The target was an LSDAT prokaryote domain-containing protein from Cyanophyceae.

Target sequence: MKKFFSLSFPSGQTADAVQVDDFVNLPTALHDLGFQGSRPLLVLVGGASKVSEADLARLSLLFVEIIAPLVEELNADVVDGGTNAGVMKMMGQARRDINGTFSLIGVAAVGTVTLPNAVPTSSNTEALEPHHTHFVLVPGFNWGDESPWQARIASLLAKEAPSVTLLINGGEIALVDVMQNLKVGRTIVVIAGSGRLADEIAFARNHPESEAREKVAEVAGQSNLLLFDLSQPMSELAKLLRQQLTK

Starting nanobody sequence, numbered sequentially along the chain: ELQLVESGGGLVQAGGSLTVSCAASGFTISDMVMGWSRQAPGKERELVAMIIKSGKTIYADTVEGRFTISRDNAKNTLYLQMNSLKPEDTAMYYCVAFDINLEGGFLDLKIYWGQGTQVTVSG

Folding the sequences together gives this model.
Amino acid sequence: MKKFFSLSFPSGQTADAVQVDDFVNLPTALHDLGFQGSRPLLVLVGGASKVSEADLARLSLLFVEIIAPLVEELNADVVDGGTNAGVMKMMGQARRDINGTFSLIGVAAVGTVTLPNAVPTSSNTEALEPHHTHFVLVPGFNWGDESPWQARIASLLAKEAPSVTLLINGGEIALVDVMQNLKVGRTIVVIAGSGRLADEIAFARNHPESEAREKVAEVAGQSNLLLFDLSQPMSELAKLLRQQLTK
Amino acid sequence: ELQLVESGGGLVQAGGSLTVSCAASGFTISDMVMGWSRQAPGKERELVAMIIKSGKTIYADTVEGRFTISRDNAKNTLYLQMNSLKPEDTAMYYCVAFDINLEGGFLDLKIYWGQGTQVTVSG
Repeated sequence: MKKFFSLSFPSGQTADAVQVDDFVNLPTALHDLGFQGSRPLLVLVGGASKVSEADLARLSLLFVEIIAPLVEELNADVVDGGTNAGVMKMMGQARRDINGTFSLIGVAAVGTVTLPNAVPTSSNTEALEPHHTHFVLVPGFNWGDESPWQARIASLLAKEAPSVTLLINGGEIALVDVMQNLKVGRTIVVIAGSGRLADEIAFARNHPESEAREKVAEVAGQSNLLLFDLSQPMSELAKLLRQQLTK
Repeated sequence: ELQLVESGGGLVQAGGSLTVSCAASGFTISDMVMGWSRQAPGKERELVAMIIKSGKTIYADTVEGRFTISRDNAKNTLYLQMNSLKPEDTAMYYCVAFDINLEGGFLDLKIYWGQGTQVTVSG
């Protein structure tokens, strides 16, 4: 079963949404949501907790000066968690700030979010990010339930077009997201210096003798994991992402 | 209304020095992370220097040891002292302010830019 509807945010933005209840309906739901061709696709995973002021400034420039403009130039789609927090908020704000036209698609478990015109179903829900253009609401009541859906939706949207996942910061949910994207063969670009999970993975990658926890060591060992250090020139990230999205 | 107005750009000989300044209005510069970004012809913007709220300074590798960022809180003015200038330092130099709110995991980030001031290094 699939239910289509429109969302109107207090800020004046609108988004097209679909709620699905199984994987079988995904291809037709995405088609009917307006995704009938294929485009390069960026999956955005992570957070922005416990990051220094200087690194938050660097990240904000990275989104406004590099990531959003590149996505716009390449006519790519972006998939993330769609909530009004962390890197998802940074991406929505960057899209607004560049007057972007690219599709920004949020994938969220229906039980973890509060729609803009609804009463929260629990104290543990998060608002949707108002500059996202589309939402796919999937089954689930716990953070992370959307992770296998997000990875699959990204693959269905990209089809034969290139896709890449960008990891910035992140916690335990981001680790699940990274692993789901690796399962479908998508390359992960890790922003080293962005804190938390990203730094944990980068350290394990650079120190294979370290005693990293099992899942982090597994991720760090993947041949399709690439590192970009946040202290390096932002133009080098643009070059790397362009290579991944045009191959 | 938040405004950033750069001045002090111009033509300078290689090996020379120049100071650019940025007058801020509508906010107190010590309440924000402040920085200087530059854009050379045909290149993307490069953040070259930052000063965070505590006053700690951070530099890009390309300018470290040659450039100094500072602020005068009484004048609400940001400075970039550029020494040992090279032709590759030729760029439009932009003052940038980062309004960073870290309240309770709800990040609200806004970037404000000045109009830029041209620095041209000849020779």

All structures and binding outcomes described here were predicted by computer, and none was measured.

The first mutant, I111->L, changed a CDR3 isoleucine that lay against S60, L61 and V64 on a target helix. If tested, it would be expected to fall far behind the starting design, which remained the template, the best design so far. No reliable binding arrangement emerged for the mutant. Leucine matches isoleucine in size but branches one carbon farther from the backbone, so the site probably depended on shape as well as hydrophobicity.

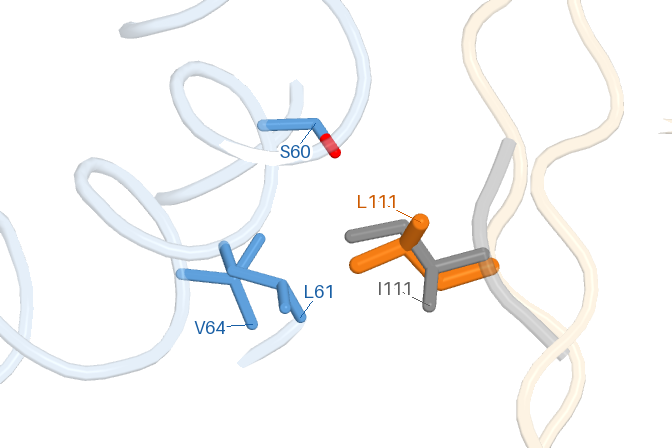
I111->L is overlaid on the template's pose beside target S60, L61 and V64, with the old side chain gray, the new one orange and target residues blue. Throughout, dashed lines are the polar contacts of just the one model drawn; the description keeps to bonds found in a majority of the models.

The swap I100->K replaced another CDR3 isoleucine, which touched target E53, L56 and A57. With lysine, predicted binding came out much weaker than for the template, and the swap was dropped. The nanobody could not be placed with confidence. Although lysine might have paired with target E53, the cost of bringing a charge against the nonpolar L56 and A57 presumably weighed more.

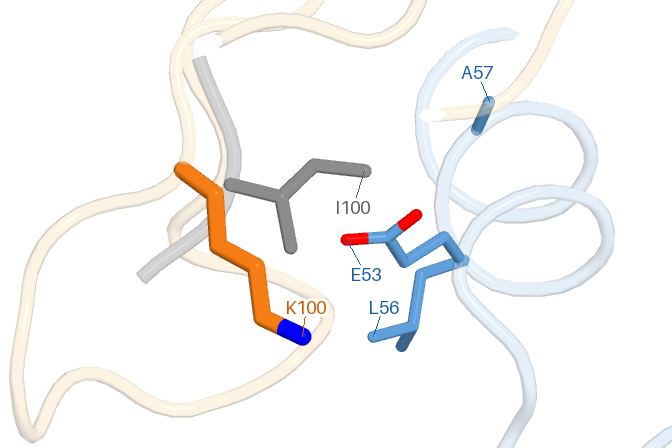
I100->K is superimposed on the template's pose near target E53, L56 and A57.

In CDR2, I52->E put a carboxylate in place of an isoleucine that rested on target A54. The consequence was a large improvement in modelled binding, and this mutant became the template. The glutamate lay against target E53 and A54 and formed a hydrogen bond to the backbone of A54. That residue sits near the start of a helix, where backbone NH groups are often free to bond. Offering them an acceptor plausibly outweighed the repulsion from nearby E53.

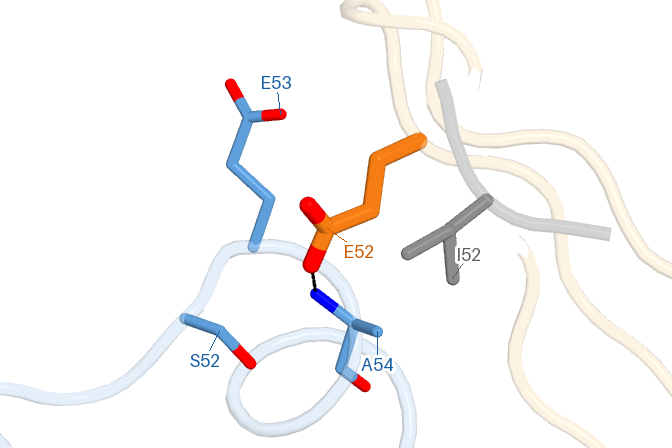
I52->E is shown with target S52, E53 and A54.

E52->F exchanged that glutamate, with its contacts to target E53 and A54, for an aromatic ring. In this mutant, predicted recognition of the target was far poorer than in the template, so glutamate stayed. No dependable model of the complex resulted. Phenylalanine removed the like-charge pairing, but it could not accept the hydrogen bond and may have been too bulky for the end of the helix.

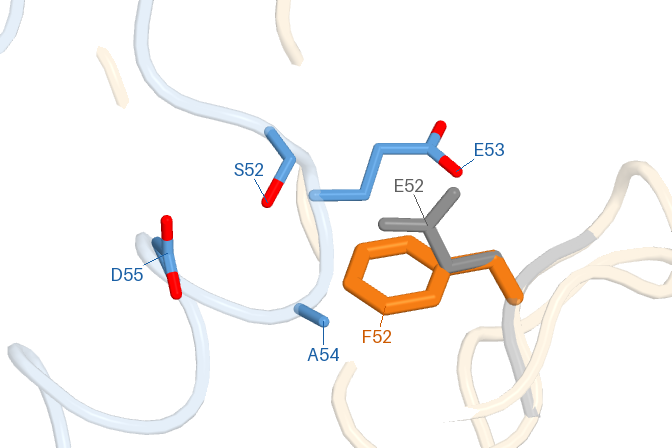
E52->F is laid onto the template's pose alongside target S52, E53, A54 and D55.

F98->P altered a CDR3 phenylalanine that covered target A57 and L61. The prediction read as a large loss in affinity, and the template was kept. Proline still reached A57 but no longer L61. Elsewhere, binder R45 lost its salt bridge to target E65 and binder I111 left target S60, while binder S37 gained a hydrogen bond to E65 and binder E44 met target I66 and A238. Uncovering L61 was a likely cause, perhaps compounded by proline's constraint on the backbone.

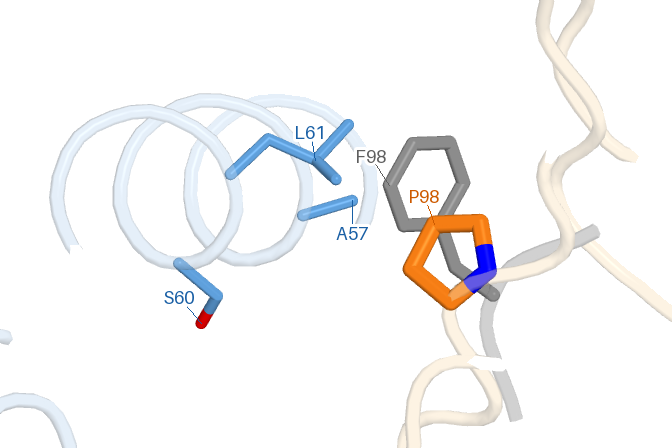
F98->P is shown with target A57, S60 and L61.

The double mutant L102->T + L109->I changed two CDR3 leucines: L102 had no lasting contact with the target, and L109 touched target S60. Put to a test, it would be expected to come out ahead of the template, and both swaps were carried forward. Binder T102 grazed target L56, while I109 lay against both L56 and S60. Fuller coverage of the hydrophobic L56 may have helped, but neither swap was tried alone, so the credit could not be divided.

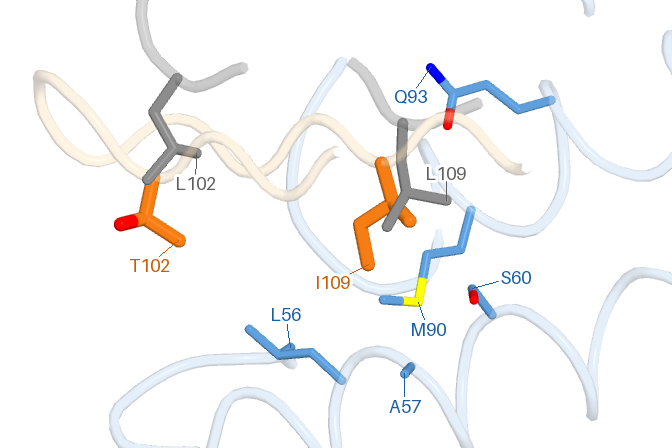
L102->T + L109->I is shown among target L56, A57, S60, M90 and Q93.

I100->Y returned to the CDR3 isoleucine that, in this template, touched target E53 and L56. With tyrosine, computed binding came out far weaker, and isoleucine was retained. The ring touched the same two residues, but binder K53 lost its salt bridge to target E53, and binder F106 settled against target A85 and E126. The larger side chain may have displaced its neighbours. Together with the lysine result, this suggested a site suited to a compact nonpolar group.

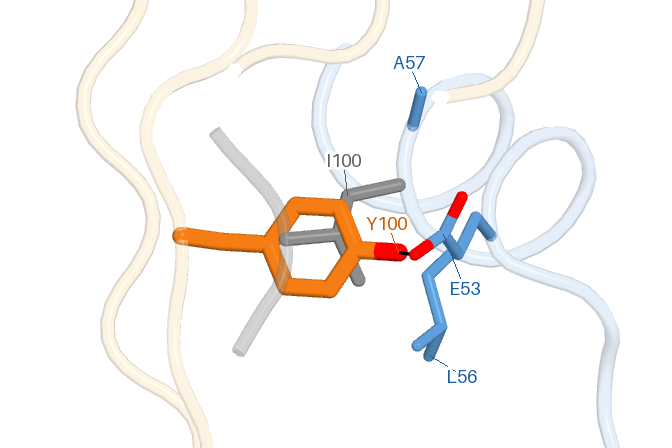
I100->Y is shown with target E53, L56 and A57.

F106->N placed a small amide in CDR3 where a phenylalanine had only brushed target N84 and E126. The predicted consequence was improved binding, and the mutant became the template. Asparagine made no persistent contact with the target, and a backbone hydrogen bond between binder K53 and target E53 disappeared, so the contacts did not explain the gain. Possibly a polar residue better suited a position that faced mostly solvent.

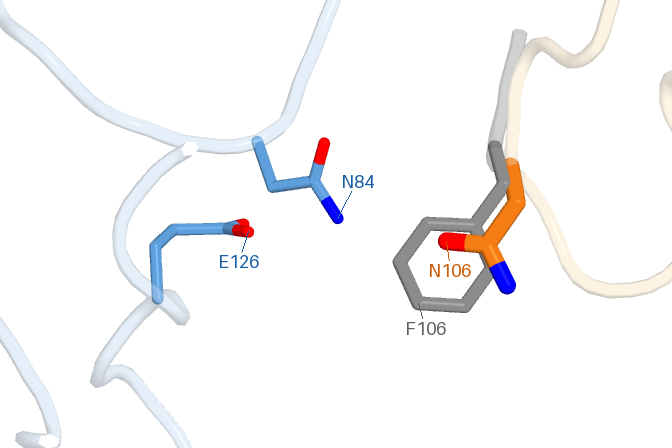
F106->N is shown with target N84 and E126.

M50->S shortened a CDR2 methionine that leaned on target A54. In this mutant, modelled recognition was poorer than in the template, and methionine stayed. Serine scarcely reached A54, and binder E52 lost its hydrogen bond to that residue's backbone. The longer, nonpolar methionine probably filled the space beside the alanine and helped hold CDR2 in place.

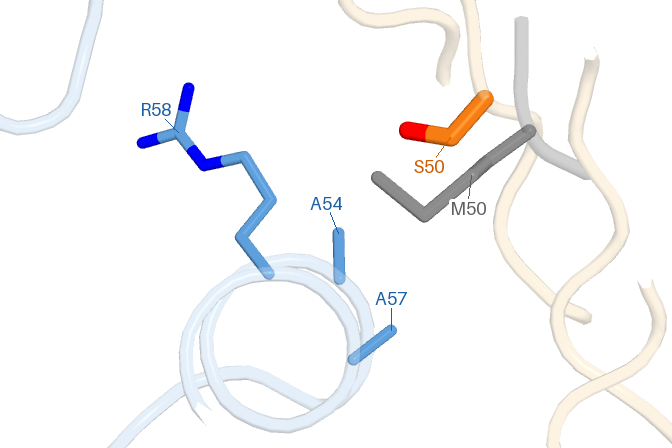
M50->S is shown with target A54, A57 and R58.

F98->D substituted a short acidic side chain for the CDR3 ring over target A57 and L61. The calculation pointed to a severe loss in affinity, and the swap was discarded. It yielded no trustworthy placement of the nanobody. Burying a carboxylate against alanine and leucine would strip away its water without supplying a partner, which was probably the difficulty.

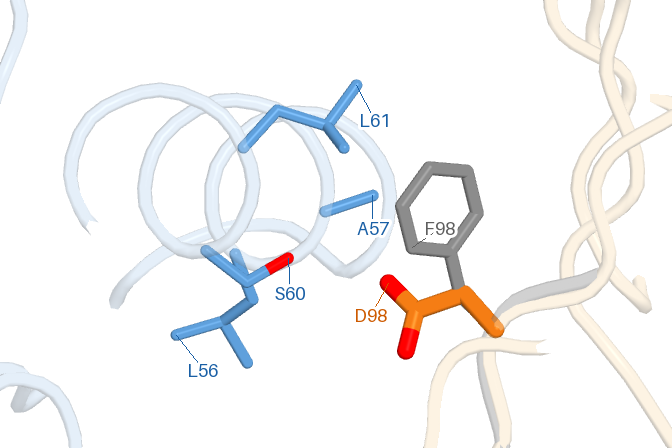
F98->D is overlaid on the template's pose near target L56, A57, S60 and L61.

E52->Y replaced the CDR2 glutamate that touched target E53 and bonded to the backbone of A54. If tested, this mutant would be expected to trail the template by a wide margin, and it was not kept. Its position on the target remained uncertain. Tyrosine fared like phenylalanine despite its hydroxyl, suggesting that a polar tip on a bulky ring could not stand in for a flexible carboxylate.

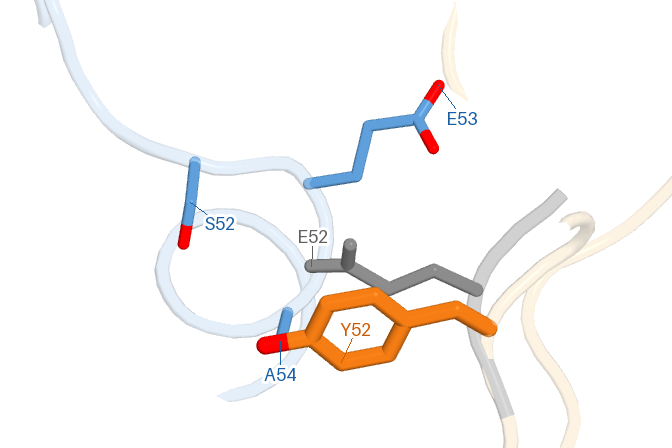
E52->Y is shown with target S52, E53 and A54.

F98->L set an aliphatic side chain in place of the CDR3 ring on target A57 and L61. With leucine, predicted binding came out about equal to that of the template, which stayed unchanged. Leucine kept both contacts, so the site seemed to need hydrophobic bulk more than aromaticity. Binder S37 gained a hydrogen bond to target E65, and binder E44 touched target A238 and formed a salt bridge with target R242. Meanwhile, binder R45 lost its salt bridge, E52 its hydrogen bond and I58 its contact with target A54. None of those three appeared indispensable, though the new contacts may have compensated.

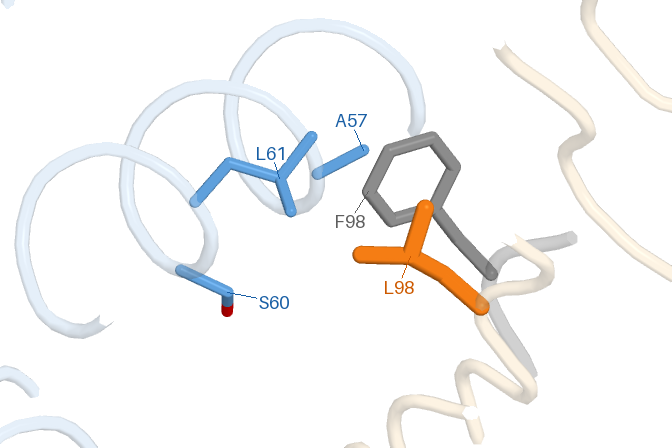
F98->L is shown with target A57, S60 and L61.

I58->L moved the branch point of a CDR2 side chain that touched target A54. The modelled result was that binding held, and the template kept its isoleucine. Leucine made the same contact. Unlike binder position 111, this site apparently accepted either shape, perhaps because it met only a small alanine.

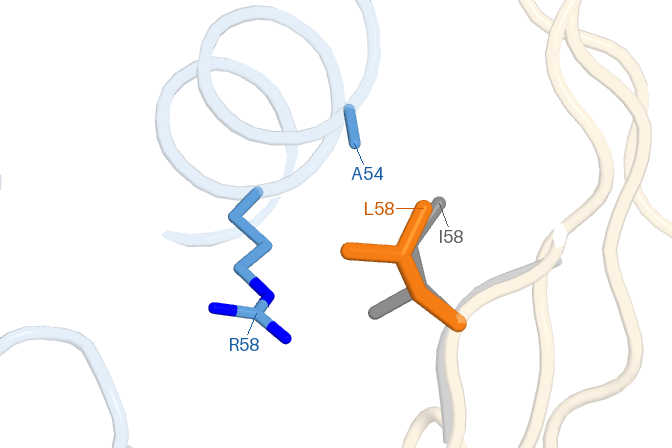
I58->L is shown with target A54 and R58.

L107->M changed a CDR3 leucine that nestled against target L56, G86 and M90 and made a backbone hydrogen bond to target K89. In this mutant, predicted recognition was roughly equal to that of the template, and the swap was not adopted. Methionine touched L56, G86 and M90 and also reached target A48, although the bond to K89 was no longer seen. The patch seemed to accommodate either hydrophobic side chain.

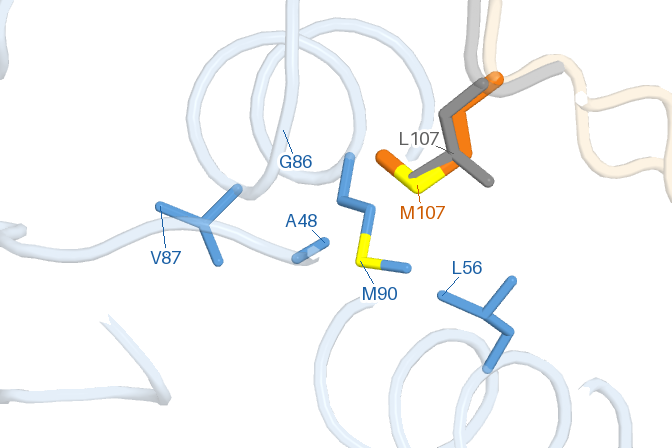
L107->M is shown among target A48, L56, G86, V87 and M90.

The best design overall carried I52->E + L102->T + F106->N + L109->I and was predicted to bind far better than the starting nanobody, with a confidently modelled interface.

Final nanobody sequence: ELQLVESGGGLVQAGGSLTVSCAASGFTISDMVMGWSRQAPGKERELVAMIEKSGKTIYADTVEGRFTISRDNAKNTLYLQMNSLKPEDTAMYYCVAFDINTEGGNLDIKIYWGQGTQVTVSG

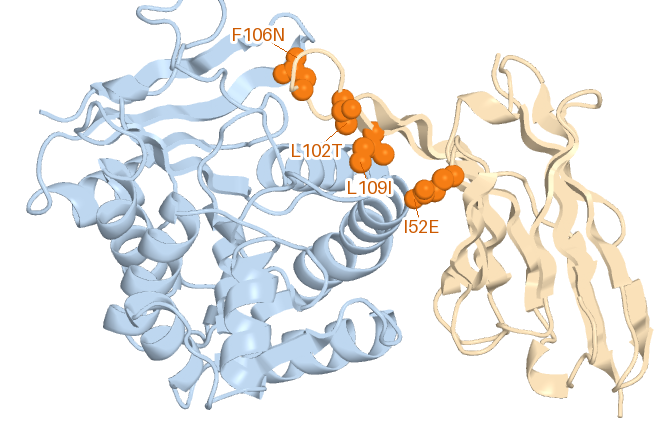
The whole final complex is shown with the target pale blue, the binder pale orange and the side chains that differ from the start as orange spheres.

The predictions favored a binder that covered the target's helical surface from E53 to E65 with well-fitted nonpolar side chains. In CDR3 this meant isoleucine at 100 and 111, phenylalanine or leucine at 98 to span target A57 and L61, and leucine or methionine at 107 against target L56 and M90. Binder T102 and I109 were favored as a pair, and asparagine was preferred to phenylalanine at the peripheral position 106. In CDR2, glutamate at 52 suited the start of the helix despite the neighbouring negative charge, supported by methionine at 50 and either isoleucine or leucine at 58. Framework L47 and W113 also covered target L61, and binder R45, K53 and D108 formed salt bridges with target E65, E53 and K89, respectively, although these positions were never varied.

The predictions weighed against lysine at binder position 100, aspartate or proline at 98, aromatic rings at 52 or 100, and a side chain as short as serine at 50. At 111, they disfavored even the small change of shape from isoleucine to leucine.